# Side-chain replacements in an antibody against universal stress protein G

The target, bacterial universal stress protein G: MYKTIIMPVDVFEMELSDKAIRHAEFLAQQDGVIHLLHVLPGSASMSLHRFAADVRRFEEHLQHEAETRLQTMVGHFSIDPSRIKTHVRFGSVRDVVNEMAKSWMRMSW

The starting antibody Fv: VH: QVQLVQSGAEVKKPGASVKVSCKASGYLVILYYMHWVRQAPGQGLEWMGRISIYLGRIKYAPRLQDRVTMTRDTSTSTVYMELSSLRSEDTAVYYCARTDLNLESDYWGQGTTVTVSS VL: DVVMTQSPLSLPVTLGQPASISCKSSQSLLNLLGEMLLHWFQQRPGQSPRRLIYKASNRASGVPDRFSGSGSGTDFTLKISRVEAEDVGVYYCMQSIKSPPTFGQGTRLEIK

Computed backbone of the complex, before any changes:
Amino acid sequence: MYKTIIMPVDVFEMELSDKAIRHAEFLAQQDGVIHLLHVLPGSASMSLHRFAADVRRFEEHLQHEAETRLQTMVGHFSIDPSRIKTHVRFGSVRDVVNEMAKSWMRMSW
Amino acid sequence: QVQLVQSGAEVKKPGASVKVSCKASGYLVILYYMHWVRQAPGQGLEWMGRISIYLGRIKYAPRLQDRVTMTRDTSTSTVYMELSSLRSEDTAVYYCARTDLNLESDYWGQGTTVTVSS
Amino acid sequence: DVVMTQSPLSLPVTLGQPASISCKSSQSLLNLLGEMLLHWFQQRPGQSPRRLIYKASNRASGVPDRFSGSGSGTDFTLKISRVEAEDVGVYYCMQSIKSPPTFGQGTRLEIK
């Protein structure tokens, strides 16, 4: 089982510090994998049900933009890009991080 | 088609408050950032703050944060800016403006003149 | 706050001739993603501002190709290749790399 680092980022505020990147690389050591994660709030929390189609199109656009920005951020790491995975998810950061960690424990079993 | 229509001109005395509205067509206020920018007579532009409902974010200019409040009413697609403890130097035209997250487009309201005089 | 300095502050230009406006920032406007967060706005007499250029060199939607932006780091330029009567107004640069966003003082373009 290799080390797995989940690094939540906010790609729309555009402030990912070099110190945070170096710290993640330090924690990943020689063989660990860094997961860059951007979490969008999702429409369910905002009571927008009657506009679902328009909101779904907007969220698809945001997801695509976030994915593009995450791939650009990969280039600021010094480690092999194959050790960096990108994820865009909807919900809360805490719930998403917990869900991802649980799924990897099941797979390693 | 996106339109931003602001409330009408206001005349206020020092110490009062003013609340300016900005009504958007469609779902603009929910899906994007709405900014407030003011312009004193014969002067340049000053950013006051922004609000986004979808991203759950509000940010105010530090110079104004003790006096400015931005709110929204999603049922009417309207955003509000309220400035309290008015001073004569707050006399300005107040604009709302929408921007996309990637900055390719913007839309501006027509402006609301607020005059603060004793 | 990031200080934005424009020159000239007043720019009389003959119709059909080029115009050039300089904007300098007190610090680099390059973000971690390689984007130059410098933008240009136009305000015609009696009208609201509108965006002309975003991220230093990209024309906003509906902006004629006679407008162009260039520059990097702290030095930026807006150019109009052939000034038309409708170009009269005040031009502002703005940075969005640090909160609060700040504008230059404005450059008044006039037809002489």

The site combined target loops around Phe12, Glu13, Pro41 and Phe51 with a helical surface running from Asp54 to His76. It offered both hydrophobic side chains and charged ones, mostly acidic. All structures were predicted, and each effect came from comparing computed interfaces rather than from measurement.

Antibody residues are labelled heavy or light and numbered sequentially along each chain; residues without a chain label belong to the target. Each trial was built on and compared with the baseline, the best design up to that point.

## Heavy CDR2 and the surface around Phe58

Trial 1 paired heavy Y54E with heavy R57A, and what this did, basically, was reduce predicted binding. Heavy Tyr54 had rested against Pro41, Gly42, Met46, Phe58 and Leu62 and hydrogen-bonded to Glu59, while heavy Arg57 had formed salt bridges with Asp10 and Glu13. The variant could not be placed reliably. Losing a ring and a positive charge beside acidic residues may both have mattered.

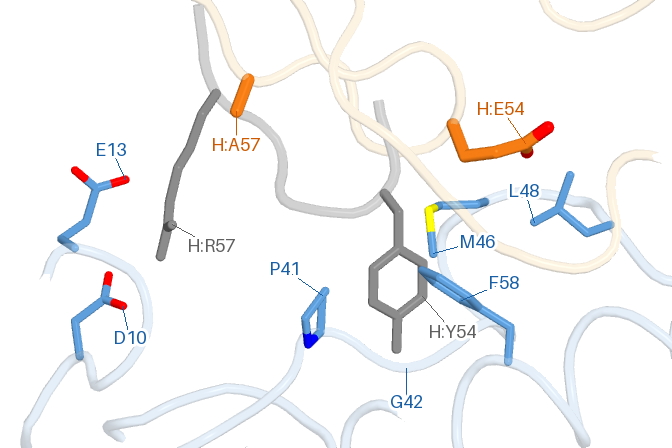
Heavy Y54E and R57A overlaid on the baseline pose near Asp10, Glu13 and Phe58, with old side chains gray, new ones orange and target residues blue. Dashes in these pictures mark polar contacts in a single prediction; the text follows the consensus of the predictions, so the two can differ.

With heavy Y54K alone engineered into the antibody in trial 2, the target was predicted to find it a looser partner. Lysine might in principle pair with Glu59, but no dependable binding geometry emerged. Its flexible, charged chain was probably a poor substitute for tyrosine's broad ring.

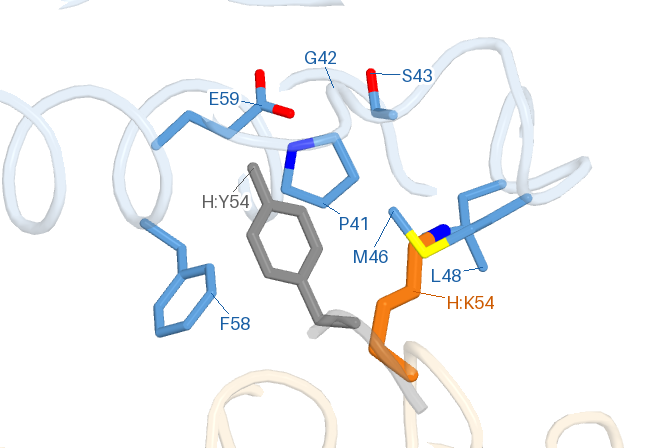
Heavy Y54K overlaid on the baseline pose near Pro41, Met46, Phe58 and Glu59.

## The CDR1 loops of both chains

The trial 3 variant, heavy Y32I with light N31Y, was seemingly a weaker binder when modelled with the target. Heavy Tyr32 had only grazed Phe58, as light Asn31 had Met14, and the new complex was too uncertain to interpret. Such faint contacts did not explain the loss. The starting design remained the baseline.

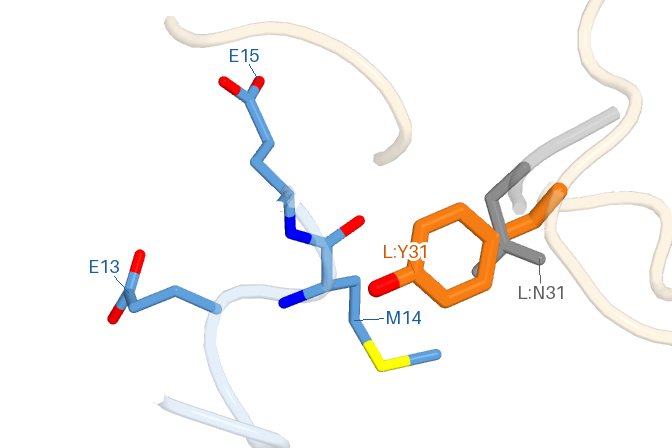
Light N31Y overlaid on the baseline pose beside Glu13, Met14 and Glu15.

For heavy L31M with light G34N in trial 4, the verdict was improved predicted binding. Heavy Met31 lay against Phe58 as the leucine had, and light Asn34 brushed His76 where glycine had made no lasting contact. Elsewhere, hydrogen bonds appeared from heavy Tyr54 to the Gly42 backbone and from heavy Asn102 to Arg69, while heavy Tyr27 lost its packing against Phe51. The benefit may therefore have been indirect. Both replacements entered the baseline.

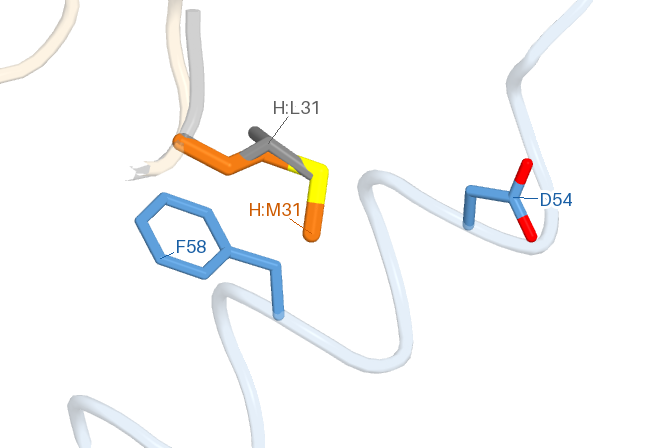
Heavy L31M beside Asp54 and Phe58.

## Polar contacts of heavy CDR2 and CDR3

What heavy L55E and N102G did together in trial 5 was sharply reduce predicted binding. Heavy Leu55 had skimmed Leu40 and Pro41, and heavy Asn102 had hydrogen-bonded to Arg69. The variant had no trustworthy placement. Plausibly, glutamate was ill suited to those nonpolar neighbours, while glycine removed a bonding side chain and loosened its loop.

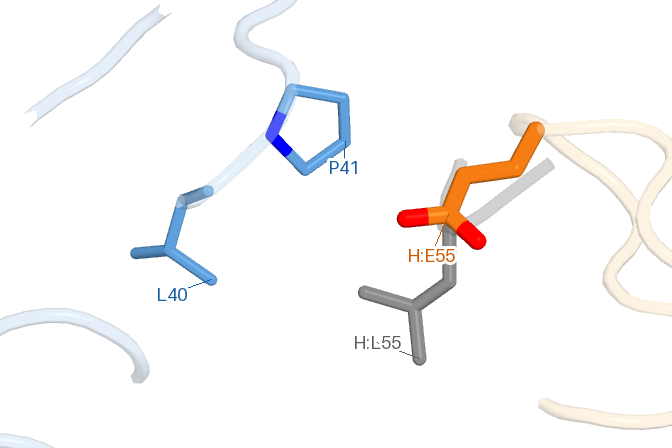
Heavy L55E overlaid on the baseline pose beside Leu40 and Pro41.

Given heavy R50D and K59Y in trial 6, the antibody was expected to be a far looser partner. Heavy Arg50 had formed a salt bridge with Glu13, and heavy Lys59 with Glu15. The new contacts were uncertain, but removing both positive charges and adding a negative one probably spoiled the match to this acidic loop.

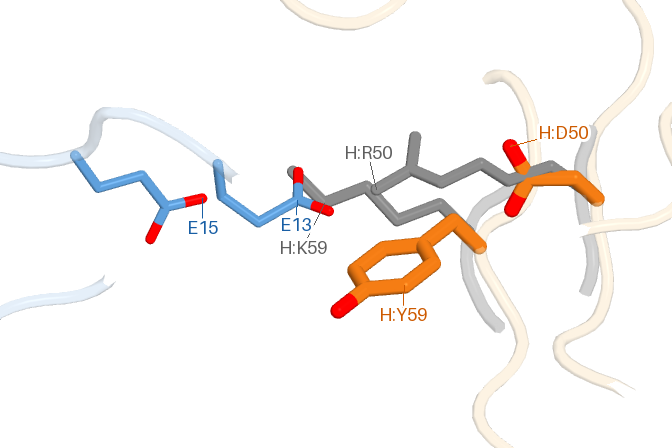
Heavy R50D and K59Y overlaid on the baseline pose beside Glu13 and Glu15.

## The flanks of the site

Modelled in complex, the trial 7 variant carrying heavy L28I and light L32P appeared to bind more weakly. Heavy Leu28 had leaned on Phe51, whereas isoleucine found no stable partner. Light Pro32 kept the leucine's Leu16 contact and backbone hydrogen bond to His76, but traded packing against His76 for Ser17 and Ile21. Either loss could have outweighed the gains, which included a backbone hydrogen bond from light Asn34 to His76.

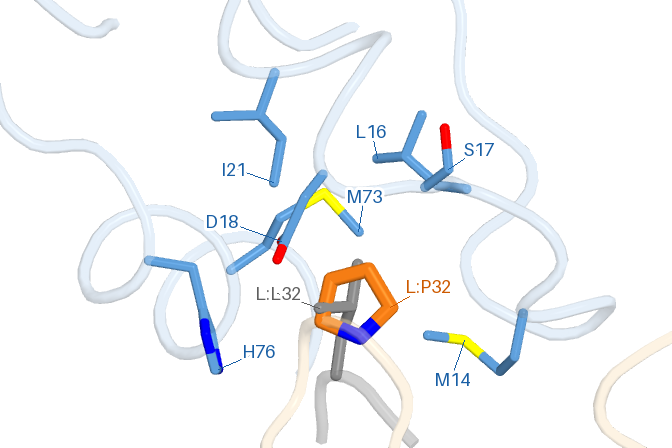
Light L32P among Leu16, Ser17, Ile21 and His76.

The verdict on light S99I in trial 8 was that computed binding held about steady. Neither serine nor isoleucine engaged the target consistently, so the added hydrophobic bulk apparently had nothing to cover. The replacement was set aside.

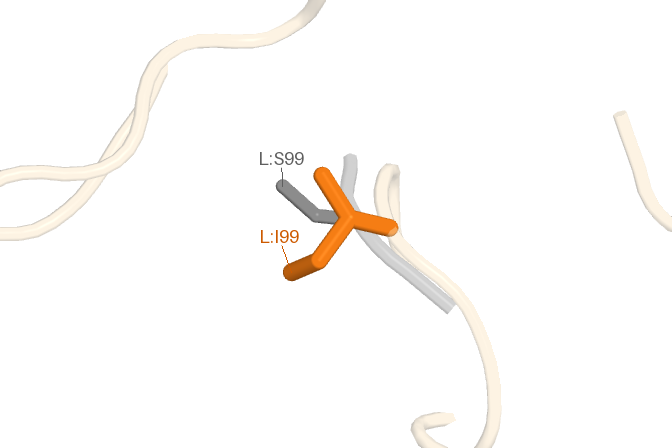
Light S99I, with no target residue near enough to be drawn.

What heavy L28N did in trial 9 was boost predicted binding. In place of leucine's contact with Phe51, asparagine hydrogen-bonded to the backbones of Leu48 and Arg50 and sat against Val55. Heavy Ile30 moved from Leu48 to Val55, and heavy Met31 gained Asp54 and Val55. An amide can bond to exposed backbone as neither leucine nor isoleucine side chains can, which probably anchored this loop. The variant became the baseline.

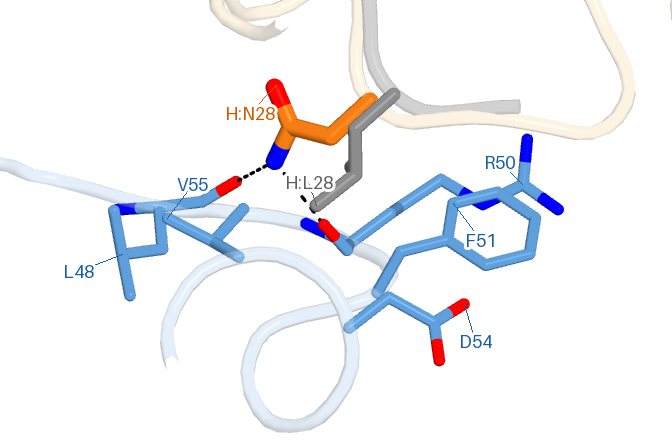
Heavy L28N with Leu48, Arg50, Phe51 and Val55.

## The centre around Phe12 and Leu62

With heavy L101V and light S99I built in for trial 10, the target was predicted to find the antibody a tighter partner. Heavy Val101 preserved the packing against Phe12 and Leu62 and added a hydrogen bond from its backbone to Arg69, while heavy Asn102 gained one to Glu65. Light Ile99 lacked even serine's glancing contact with Glu15. Since light S99I alone had been neutral on an earlier baseline, the shorter valine was the likelier contributor. Both were carried forward.

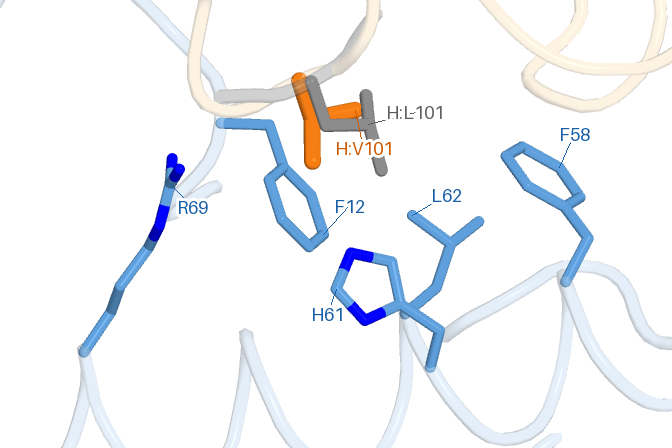
Heavy L101V with Phe12, Leu62 and Arg69.

The heavy Y54F variant of trial 11 was, as modelled, seemingly a weaker binder. Without the hydroxyl, the hydrogen bonds to Glu59 and the Gly42 backbone disappeared. The ring lay against Phe12, Phe58 and Leu62, no longer holding the Pro41 loop, and heavy Asn28 lost part of its grip. The hydroxyl thus seemed to position the ring as well as supply bonds.

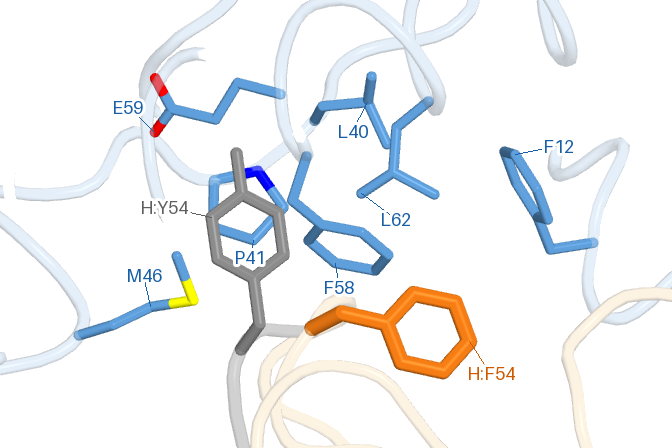
Heavy Y54F among Phe12, Pro41, Phe58, Glu59 and Leu62.

For heavy Y32H in trial 12, the verdict was roughly unchanged predicted binding. Histidine lay against Phe58 as tyrosine had, suggesting that either ring could serve. Heavy Val101 gained contact with Phe58, but heavy CDR3 lost its hydrogen bonds to Glu65 and Arg69. The baseline kept its tyrosine.

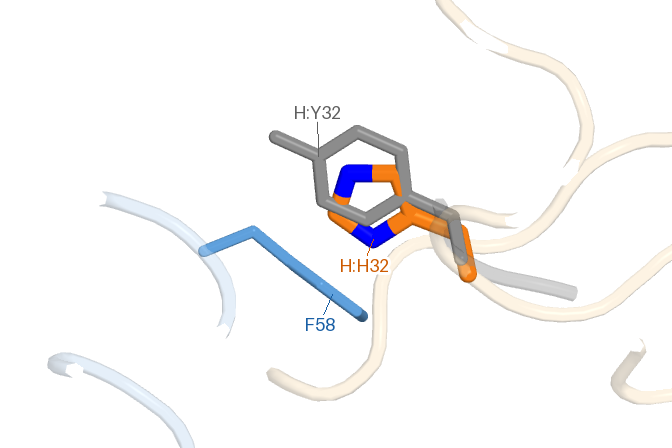
Heavy Y32H beside Phe58.

## The Glu13 loop and the adjoining helix

Trial 13 combined heavy Y33R with light L32W, and their effect was to boost predicted binding. Where heavy Tyr33 had hardly reached Phe12, arginine hydrogen-bonded to its backbone and formed a salt bridge with Glu13. Light Leu32 had contacted Leu16, Ser17 and His76; tryptophan spread across Val11, Met14, Leu16, Arg69, Thr72 and Met73, bonded to the Met14 backbone and kept the main-chain bond to His76.

Light Lys55 also no longer sat near the like-charged Arg69, although heavy Val101 lost its bond to that residue. Better charge pairing and broader packing could each have helped, and both replacements joined the baseline.

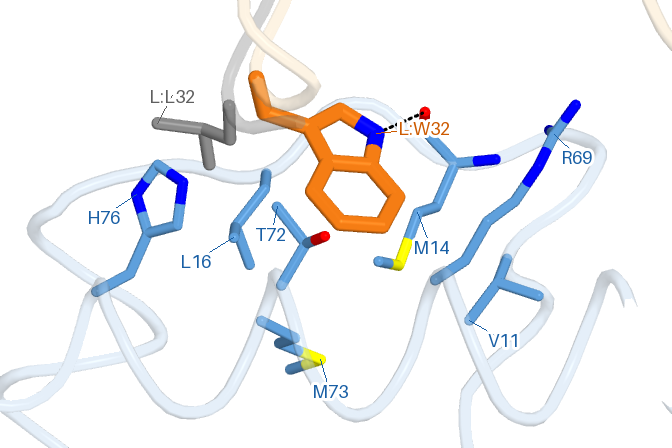
Light L32W among Val11, Met14, Leu16, Thr72, Met73 and His76.

Once heavy L55F and light W32L were introduced in trial 14, the target was expected to find a looser partner. Heavy Phe55 turned leucine's marginal contacts with Phe12, Leu40, Pro41 and Leu62 into firmer packing, but light Leu32 reached only Leu16 and His76. Heavy Tyr32 also lost Phe58. The result was consistent with a useful tryptophan, though a cost from the phenylalanine could not be excluded.

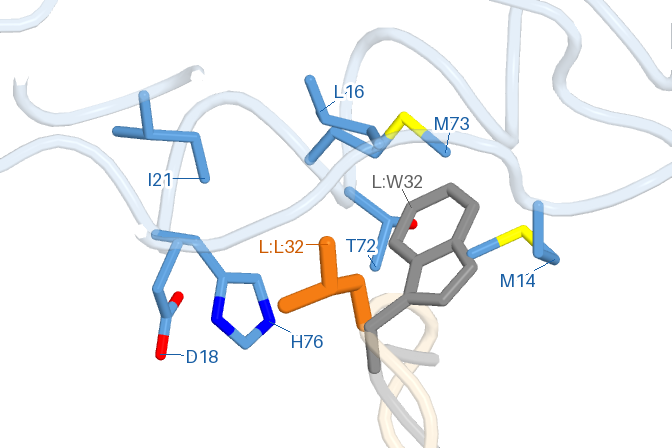
Light W32L with Met14, Leu16, Met73 and His76.

## Heavy CDR1 and CDR2 along the helix

The trial 15 variant, heavy M31Y with heavy R33H, looked a far weaker binder in the modelled complex. Heavy Met31 had covered Asp54, Val55 and Phe58; tyrosine instead met Pro41, Phe58 and Leu62 and bonded to Glu59. Heavy His33 merely grazed Phe12, without arginine's hydrogen bond or salt bridge. The antibody shifted on the target, and heavy Asn28 lost its bonds to the target backbone, so the new contacts apparently came at the expense of better ones.

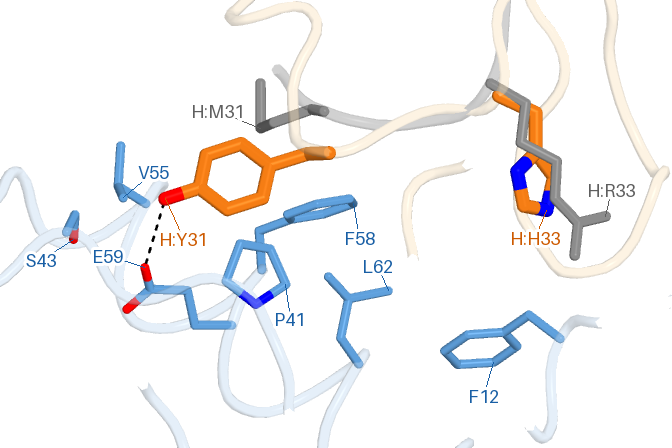
Heavy M31Y and R33H near Phe12, Pro41, Phe58 and Glu59, with the baseline antibody overlaid on the new pose.

The verdict on heavy Y54R in trial 16 was greatly worsened predicted binding. Arginine formed a salt bridge with Glu59 but gave up tyrosine's extensive packing and its bond to Gly42. Heavy Asn28 also let go of Leu48, Arg50 and Val55. As with lysine, a complementary charge seemed unable to make up for the ring.

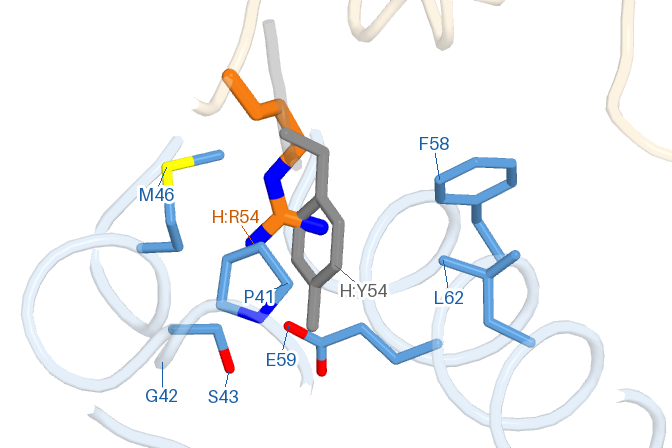
Heavy Y54R with Pro41, Gly42, Phe58 and Glu59.

What heavy Y27F and Y54I did in trial 17 was reduce predicted binding. Heavy Phe27 lost tyrosine's slight touch on Phe51, while heavy Ile54 retained only Pro41 and Phe58, with no hydrogen bonds. Heavy Asn28 again lost its bonds. The replacements were not separated, but the pattern suggested that hydrophobicity alone was insufficient at heavy position 54.

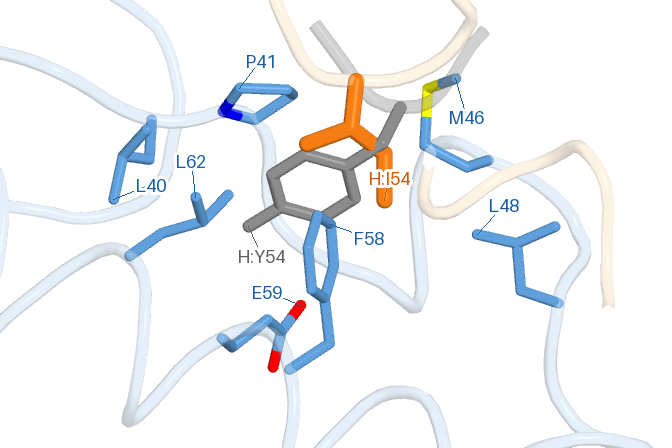
Heavy Y54I with Pro41, Met46, Phe58 and Glu59.

## The whole interface

The best design was that of trial 13, predicted to bind far better than the start. It carried heavy L28N, L31M, Y33R and L101V with light L32W, G34N and S99I.

Its sequence: VH: QVQLVQSGAEVKKPGASVKVSCKASGYNVIMYRMHWVRQAPGQGLEWMGRISIYLGRIKYAPRLQDRVTMTRDTSTSTVYMELSSLRSEDTAVYYCARTDVNLESDYWGQGTTVTVSS VL: DVVMTQSPLSLPVTLGQPASISCKSSQSLLNWLNEMLLHWFQQRPGQSPRRLIYKASNRASGVPDRFSGSGSGTDFTLKISRVEAEDVGVYYCMQSIKIPPTFGQGTRLEIK

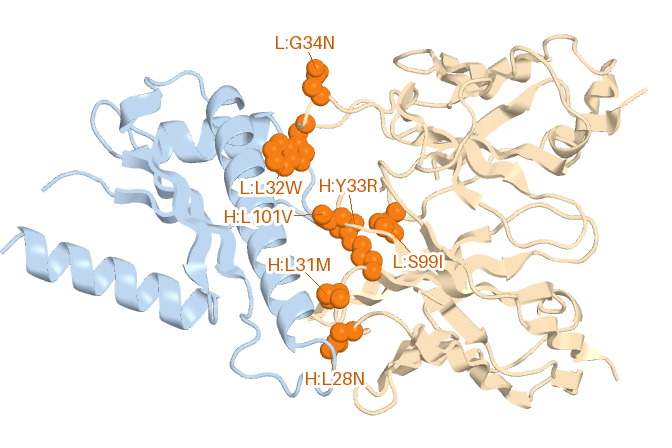
The final complex, with the target pale blue, the antibody pale orange and side chains that differ from the start shown as orange spheres.

The predictions most clearly favored tyrosine at heavy 54, whose ring lay between the Pro41 loop and the helix while it bonded to Gly42 and Glu59. They also favored asparagine at heavy 28, bonding to the Leu48 and Arg50 backbones, and probably a compact hydrophobic residue at heavy 101 against Phe12 and Leu62.

On the less direct evidence of paired replacements, they favored positive side chains at heavy 33, 50 and 57 facing Asp10 and Glu13, methionine at heavy 31 along the helix, and a large aromatic at light 32 spanning the Met14 loop and Met73. They disfavored every tested substitute for heavy Tyr54, even phenylalanine, along with variants that stripped positive charge from opposite the acidic loop or placed an acid beside Leu40 and Pro41.